A protein surface where oily side chains lie among charged ones poses an awkward chemical problem: a binder has to cover the oily parts without leaving polar groups stranded from water. The surface here belongs to a KilA-N domain-containing protein from Massilia, and its partner is a helical minibinder of 63 residues. All structures and binding outcomes below are computed, not measured.

Target sequence: MTALVTAEYQGVAFSFQDDGWFNATAAAKRYGKEAGEWLRLPTTVEYLGAIARKHGKIPHLKTKRGRPDLGGGTWLHPKLAVMFARWLDVDFALWCDDQIEHLLRGEPLDGELADELSTVAERMPLYLAAAHALRRFRLAFPVSYRAFNAAAGSTNFRFMTKGQASRVVPVAARIASGTDTLDDWRLLHATGQLSTTGAGQLPLSGFEEVAD

Starting binder: DEETEKRLREVKELLIKVAKILKKGGFSDEEIKSALRSILSEFSRDVEDYFSSDDVLDRIISA

The predicted pose of the binder on its target:
Amino acid sequence: MTALVTAEYQGVAFSFQDDGWFNATAAAKRYGKEAGEWLRLPTTVEYLGAIARKHGKIPHLKTKRGRPDLGGGTWLHPKLAVMFARWLDVDFALWCDDQIEHLLRGEPLDGELADELSTVAERMPLYLAAAHALRRFRLAFPVSYRAFNAAAGSTNFRFMTKGQASRVVPVAARIASGTDTLDDWRLLHATGQLSTTGAGQLPLSGFEEVAD
Amino acid sequence: DEETEKRLREVKELLIKVAKILKKGGFSDEEIKSALRSILSEFSRDVEDYFSSDDVLDRIISA
Repeated sequence: MTALVTAEYQGVAFSFQDDGWFNATAAAKRYGKEAGEWLRLPTTVEYLGAIARKHGKIPHLKTKRGRPDLGGGTWLHPKLAVMFARWLDVDFALWCDDQIEHLLRGEPLDGELADELSTVAERMPLYLAAAHALRRFRLAFPVSYRAFNAAAGSTNFRFMTKGQASRVVPVAARIASGTDTLDDWRLLHATGQLSTTGAGQLPLSGFEEVAD
Repeated sequence: DEETEKRLREVKELLIKVAKILKKGGFSDEEIKSALRSILSEFSRDVEDYFSSDDVLDRIISA
């Protein structure tokens, strides 16, 4: 009887066994998909071939009887986790692509490839700032999210790294406490994400102030 | 398990805090639910599904 551990892998929720194998059926169900669909893709077959050439043949799947919430379904080898997660979650795939694009351009990576993802507690000021921005300025949540993500160098909050969060959390904390400064709003306006649709009057909206 | 329960409690506390902020701002229950669903869309599917029902959101808004 194997204990199941639910954990997030790069922001994608998985159930794991002791040996690092993960329940693809359960993960796919959470996304309204089927693990078999992924396994039949030509790219998946090619990837398994590449693994075999590089690391030798490995058993890549095993099946267990029963309901997925009780551990049933298709279990996949840990080496397949990233590719499977990219197929499951388009936001994760985009995040991965953005990191690779930065590497190819010779630009610094957003929070480094190995940097840990932020926790909900670490992002709390961002959610609270969005609520306070809505209350104070009628700024819709999606606009706040886009502005904070752009300022942090992130594509979405789920995949914001600790380093990315540290860049924007102080601004968010000041917005939530009402101690936000003109420099805070200058930073957010520079993202280009605050233009137009908010309707409310934001600090520095429509104003040109004297530079320092 | 224990980690899952901790994560759900953290999200619940976040949703309650946001609901209280928006209540003080004079937002209707409908507007508050819309905002809470927007927050939930930023979490994994299992967390979003756990909180998405009107029953759960009504309890959070009433807390």

Each round makes a replacement in the binder and compares it with the best design so far.

Problem: Suppose I21Y is present. Does the design become a poorer binder?

Solution: Yes, a far poorer one, by prediction. In the first helix, I21 rests against target A131 and H132. With tyrosine, no reliable bound arrangement emerges, probably because the ring needs too much room. I21 stays.

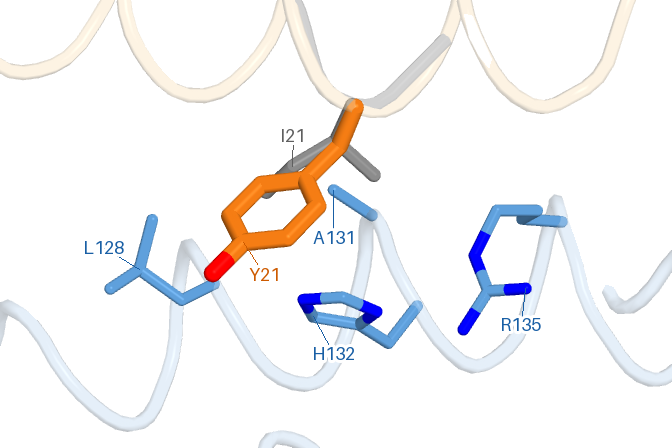
I21Y overlaid on the earlier pose near target A131 and H132, with the old side chain gray, the new one orange and target residues blue. These views use one predicted model apiece and draw its polar contacts as dashes; the discussion ignores those that don't recur across predictions.

Problem: Does I39V let the binder engage the target more strongly?

Solution: Yes, much more strongly in the model. Valine keeps this second-helix position against target Y127 and F141. Binder S38 now meets target F141 and hydrogen-bonds through its backbone to Y145, while binder S44 reaches target R158. Losing a carbon may let the helix settle closer. V39 is carried forward.

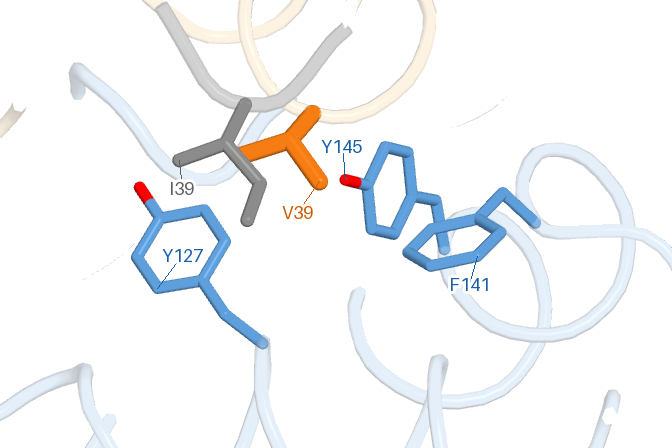
I39V with target Y127, F141 and Y145.

Problem: In which direction, if any, does D49E move binding?

Solution: Neither, as computed. Both acids lack a lasting target contact from this third-helix position, so the extra length has little to act on. D49 remains.

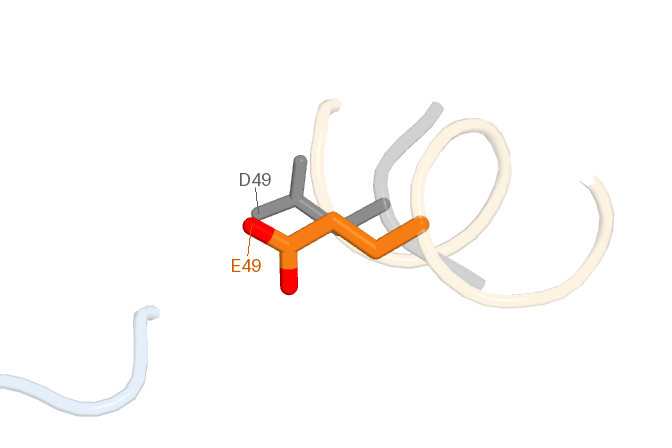
D49E, with no target residue close enough to draw.

Problem: Is R7E tolerated without loss of affinity?

Solution: Yes, predicted affinity is about unchanged. First-helix R7 grazes target E8 and G11, whereas glutamate grazes V120. Such glancing contacts seem indifferent even to charge reversal. R7 is retained.

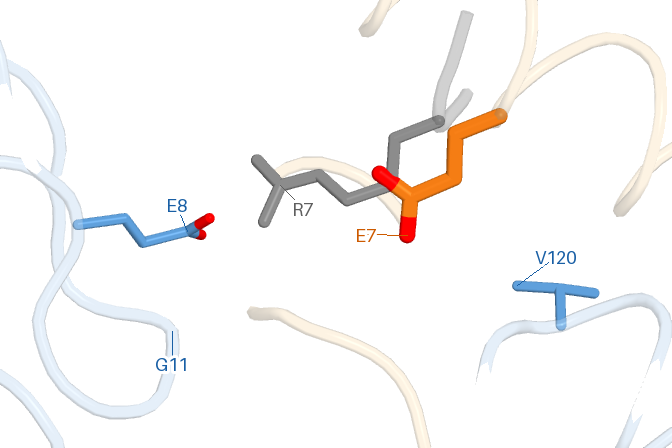
R7E with target E8, G11 and V120.

Problem: Would F43P make this a poorer binder?

Solution: Yes, the predicted loss is large. F43, in the loop after the second helix, lies against target V120 and Y127. Proline gives up both and only brushes target R158, which binder S44 no longer contacts. Its rigid ring may also distort the loop. F43 stays.

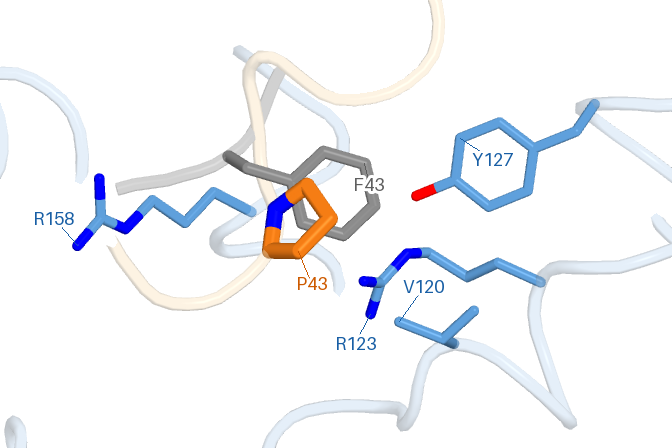
F43P with target V120, Y127 and R158.

Problem: Will A35V strengthen the binder's hold?

Solution: No, the modelled hold is about as strong. Either side chain meets target F141 from the second helix. With valine, binder S38 loses target F141 and Y145, and binder E42 loses target F157, so added bulk may simply trade contacts. A35 is kept.

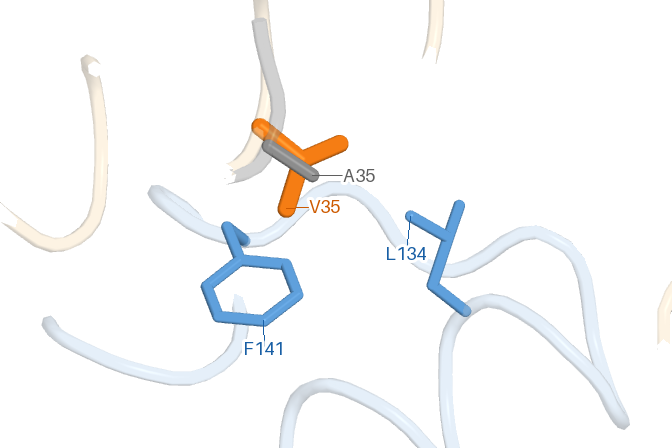
A35V with target L134 and F141.

Problem: Which way does binding go with F27R?

Solution: Downward, in the prediction. From the loop between the first two helices, F27 covers target L134, R135 and R138. Arginine hydrogen-bonds to the backbone of L134 and R135 but brings positive charge near R138. Repulsion and lost nonpolar cover probably outweigh those bonds. F27 remains.

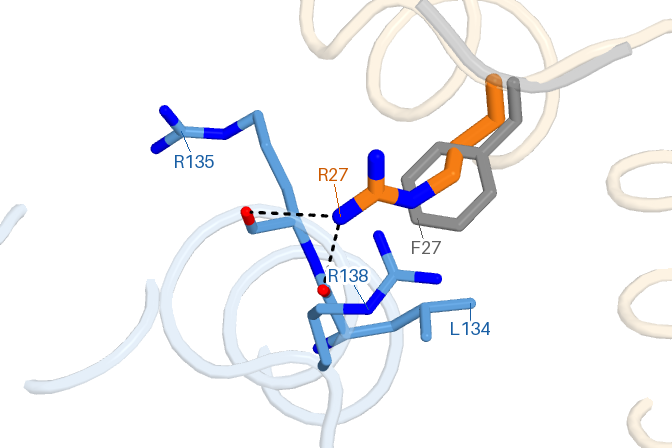
F27R with target L134, R135 and R138.

Problem: Can the binder take K17L without losing affinity?

Solution: No, computed affinity falls. First-helix K17 lies along target L128, which leucine only skims. Lysine's long, flexible carbon chain apparently reaches where a branched one cannot. K17 stays.

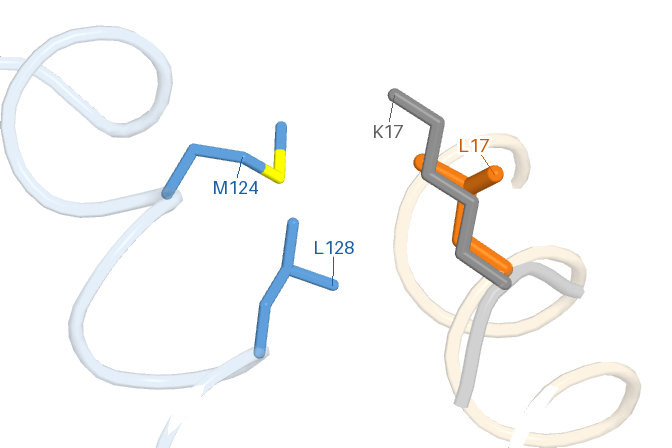
K17L with target M124 and L128.

Problem: Suppose E42Q is introduced. Is the binder poorer for it?

Solution: Yes, it is predicted to be poorer. At the end of the second helix, E42 contacts target Y145, N156 and F157 and hydrogen-bonds to the F157 backbone. Glutamine keeps that bond and Y145 but exchanges the other contacts for Y127, and binder S44 leaves target R158. The charged carboxylate may anchor this target loop better. E42 is retained.

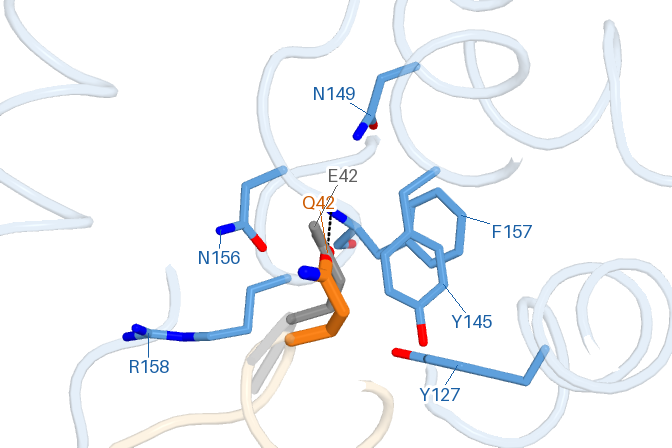
E42Q with target Y127, Y145, N156 and F157.

Problem: Does D46E give stronger engagement?

Solution: No, modelled engagement is weaker. Third-helix D46 just reaches target R30, glutamate finds no consistent partner, and binder S44 loses target R158. These small changes do not clearly explain the decline. D46 stays.

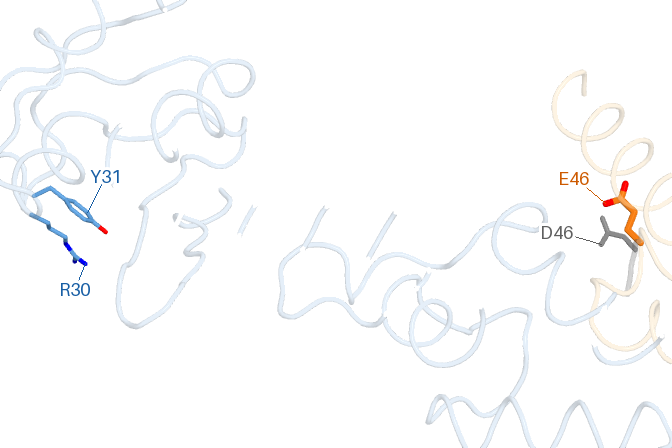
D46E with target R30 and Y31.

Problem: What direction does binding take with I21M?

Solution: Sharply downward, as computed. I21 now nestles against target A131, H132 and R135, but the methionine variant cannot be placed dependably. Like tyrosine, methionine extends farther than isoleucine, suggesting limited space. I21 is kept.

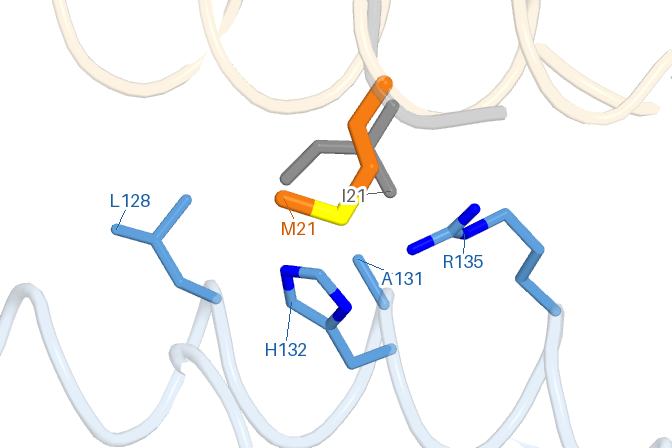
I21M with target A131, H132 and R135.

Problem: Is affinity preserved with F43Q?

Solution: Yes, and predicted affinity even improves. Glutamine swaps the ring's contacts with target V120 and Y127 for a hydrogen bond to Y127. Binder V11 now covers target V120 and binder E42 gains target Y127, although binder S44 loses target R158. Engaging Y127, which proline failed to do, seems to matter more than aromatic character. Q43 joins V39 in the best design so far.

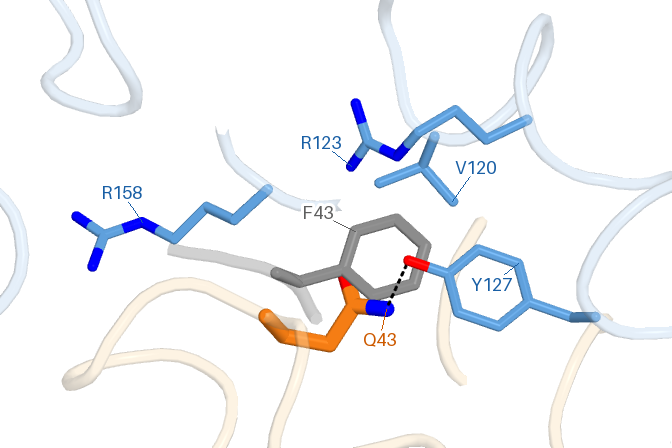
F43Q with target V120, R123 and Y127.

Problem: Would the design bind more poorly with R45K?

Solution: No, it is expected to bind about as well. Third-helix R45 has no persistent partner, while lysine meets target Y31. Binder L14 gains target L128 and binder E42 loses target Y127, so the changes may cancel. R45 remains.

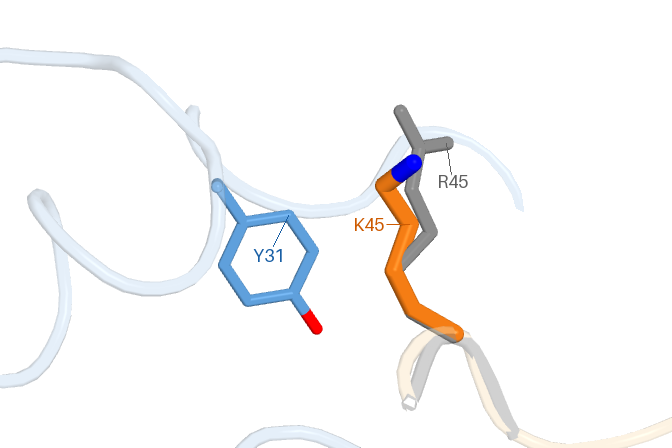
R45K near target Y31, with the old binder overlaid on the new pose.

Problem: Will S38N tighten the interaction?

Solution: No, the prediction is about the same. Both residues touch target F141 from the second helix and hydrogen-bond to target Y145. That bond uses the binder's backbone, which likely explains why the side chain can vary. S38 stays.

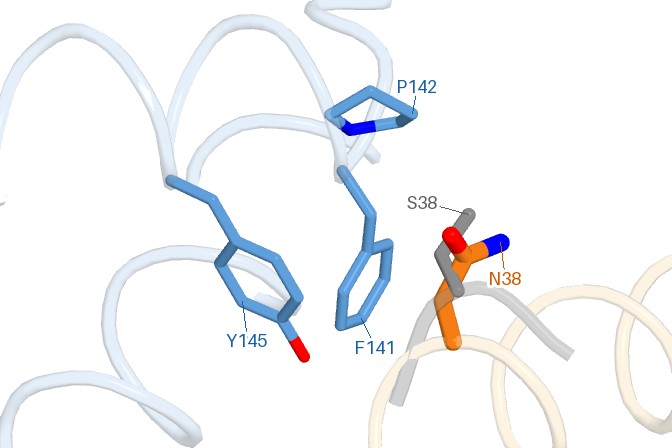
S38N with target F141, P142 and Y145.

Problem: Does I21V shift binding up or down?

Solution: Computed binding holds level. Valine preserves the contacts with target A131, H132 and R135, and binder L14 picks up target L128. Beside the tyrosine and methionine results, this suggests a site suited to compact, branched side chains. I21 is retained.

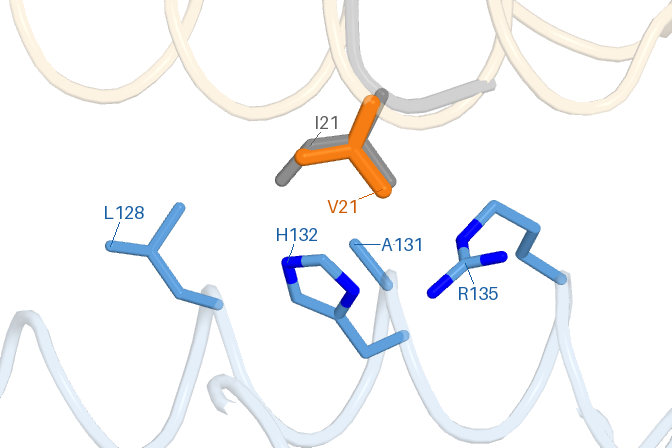
I21V with target A131, H132 and R135.

Problem: Is L14F accommodated at no cost in affinity?

Solution: No, predicted affinity drops steeply. First-helix L14 fits against target M124 and Y127, and phenylalanine leaves the model without a credible complex. The broad ring probably crowds this spot. L14 stays.

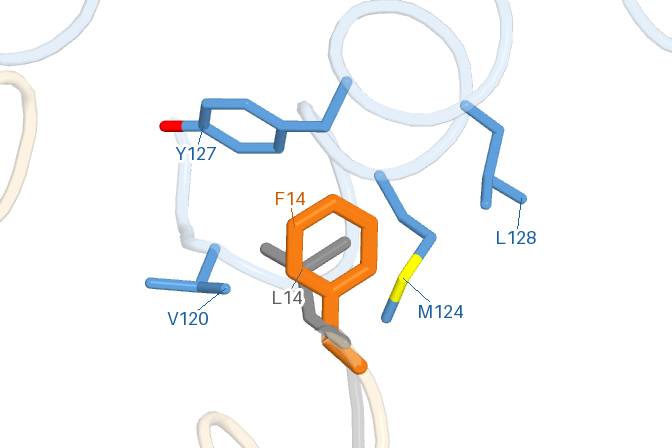
L14F with target M124, Y127 and L128.

Problem: Suppose the binder carries F27Y. Does it bind more poorly?

Solution: Yes, according to the model. Tyrosine still touches target L134 and R138 and hydrogen-bonds to R138 and the L134 backbone, but it loses R135. Binder E42 also gains a bond to the backbone of target R158. As with arginine, new polar bonds apparently cannot replace the plain ring's fit. F27 remains.

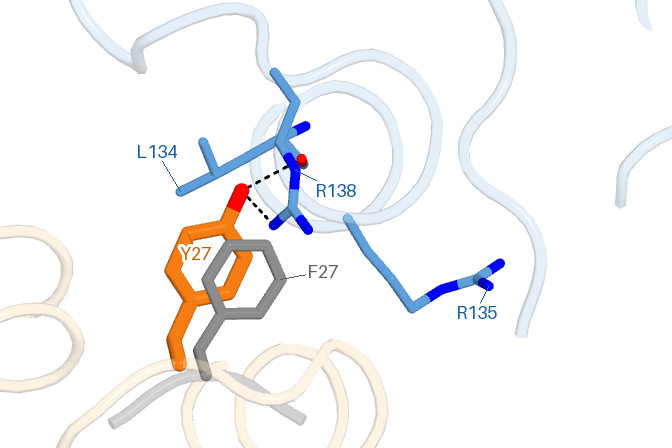
F27Y with target L134, R135 and R138.

Problem: Does L22Y help the binder grip more strongly?

Solution: No, the predicted grip is far weaker. L22, late in the first helix, leans on target L134, and the tyrosine variant yields no trustworthy bound structure. A large ring with a polar tip likely fits this oily spot badly. L22 is kept.

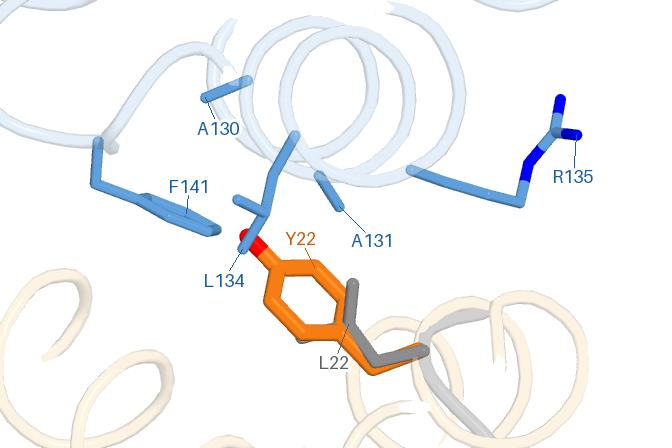
L22Y overlaid on the earlier pose near target A131, L134 and F141.

The best design overall carries I39V and F43Q. It is predicted to bind far better than the starting design, with a confidently modelled interface.

Final binder: DEETEKRLREVKELLIKVAKILKKGGFSDEEIKSALRSVLSEQSRDVEDYFSSDDVLDRIISA

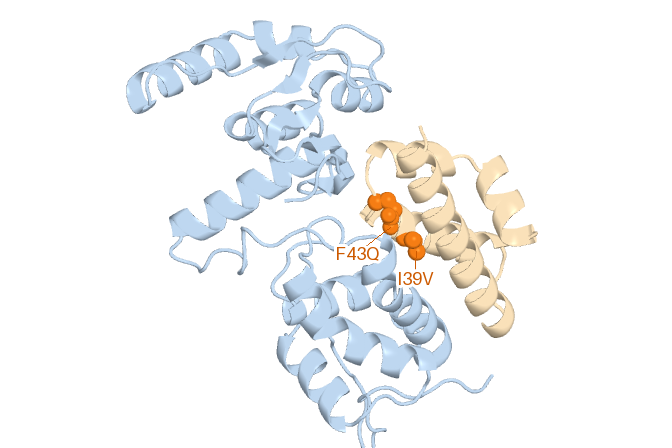
The final complex, with the target pale blue, the binder pale orange and the side chains of I39V and F43Q as orange spheres.

The predictions favor modestly sized aliphatic side chains along the target helix running from M124 to R135: leucine at binder positions 14 and 22, and isoleucine or valine at 21. Binder K17 supplies reach toward target L128, and F27 lays a nonpolar ring over target L134, R135 and R138.

Around target Y127, F141 and Y145, they favor valine at binder position 39, a glutamate at 42 that bonds to the target's F157 backbone, and a glutamine at 43 that bonds to Y127. Binder positions 7, 35, 38, 45 and 49 accept the replacements tried, while 46 prefers aspartate to glutamate.

The changes to avoid, by these predictions, are aromatic rings at binder positions 14, 21 and 22, methionine at 21, leucine at 17, polar or positive groups at 27, glutamine at 42 and proline at 43.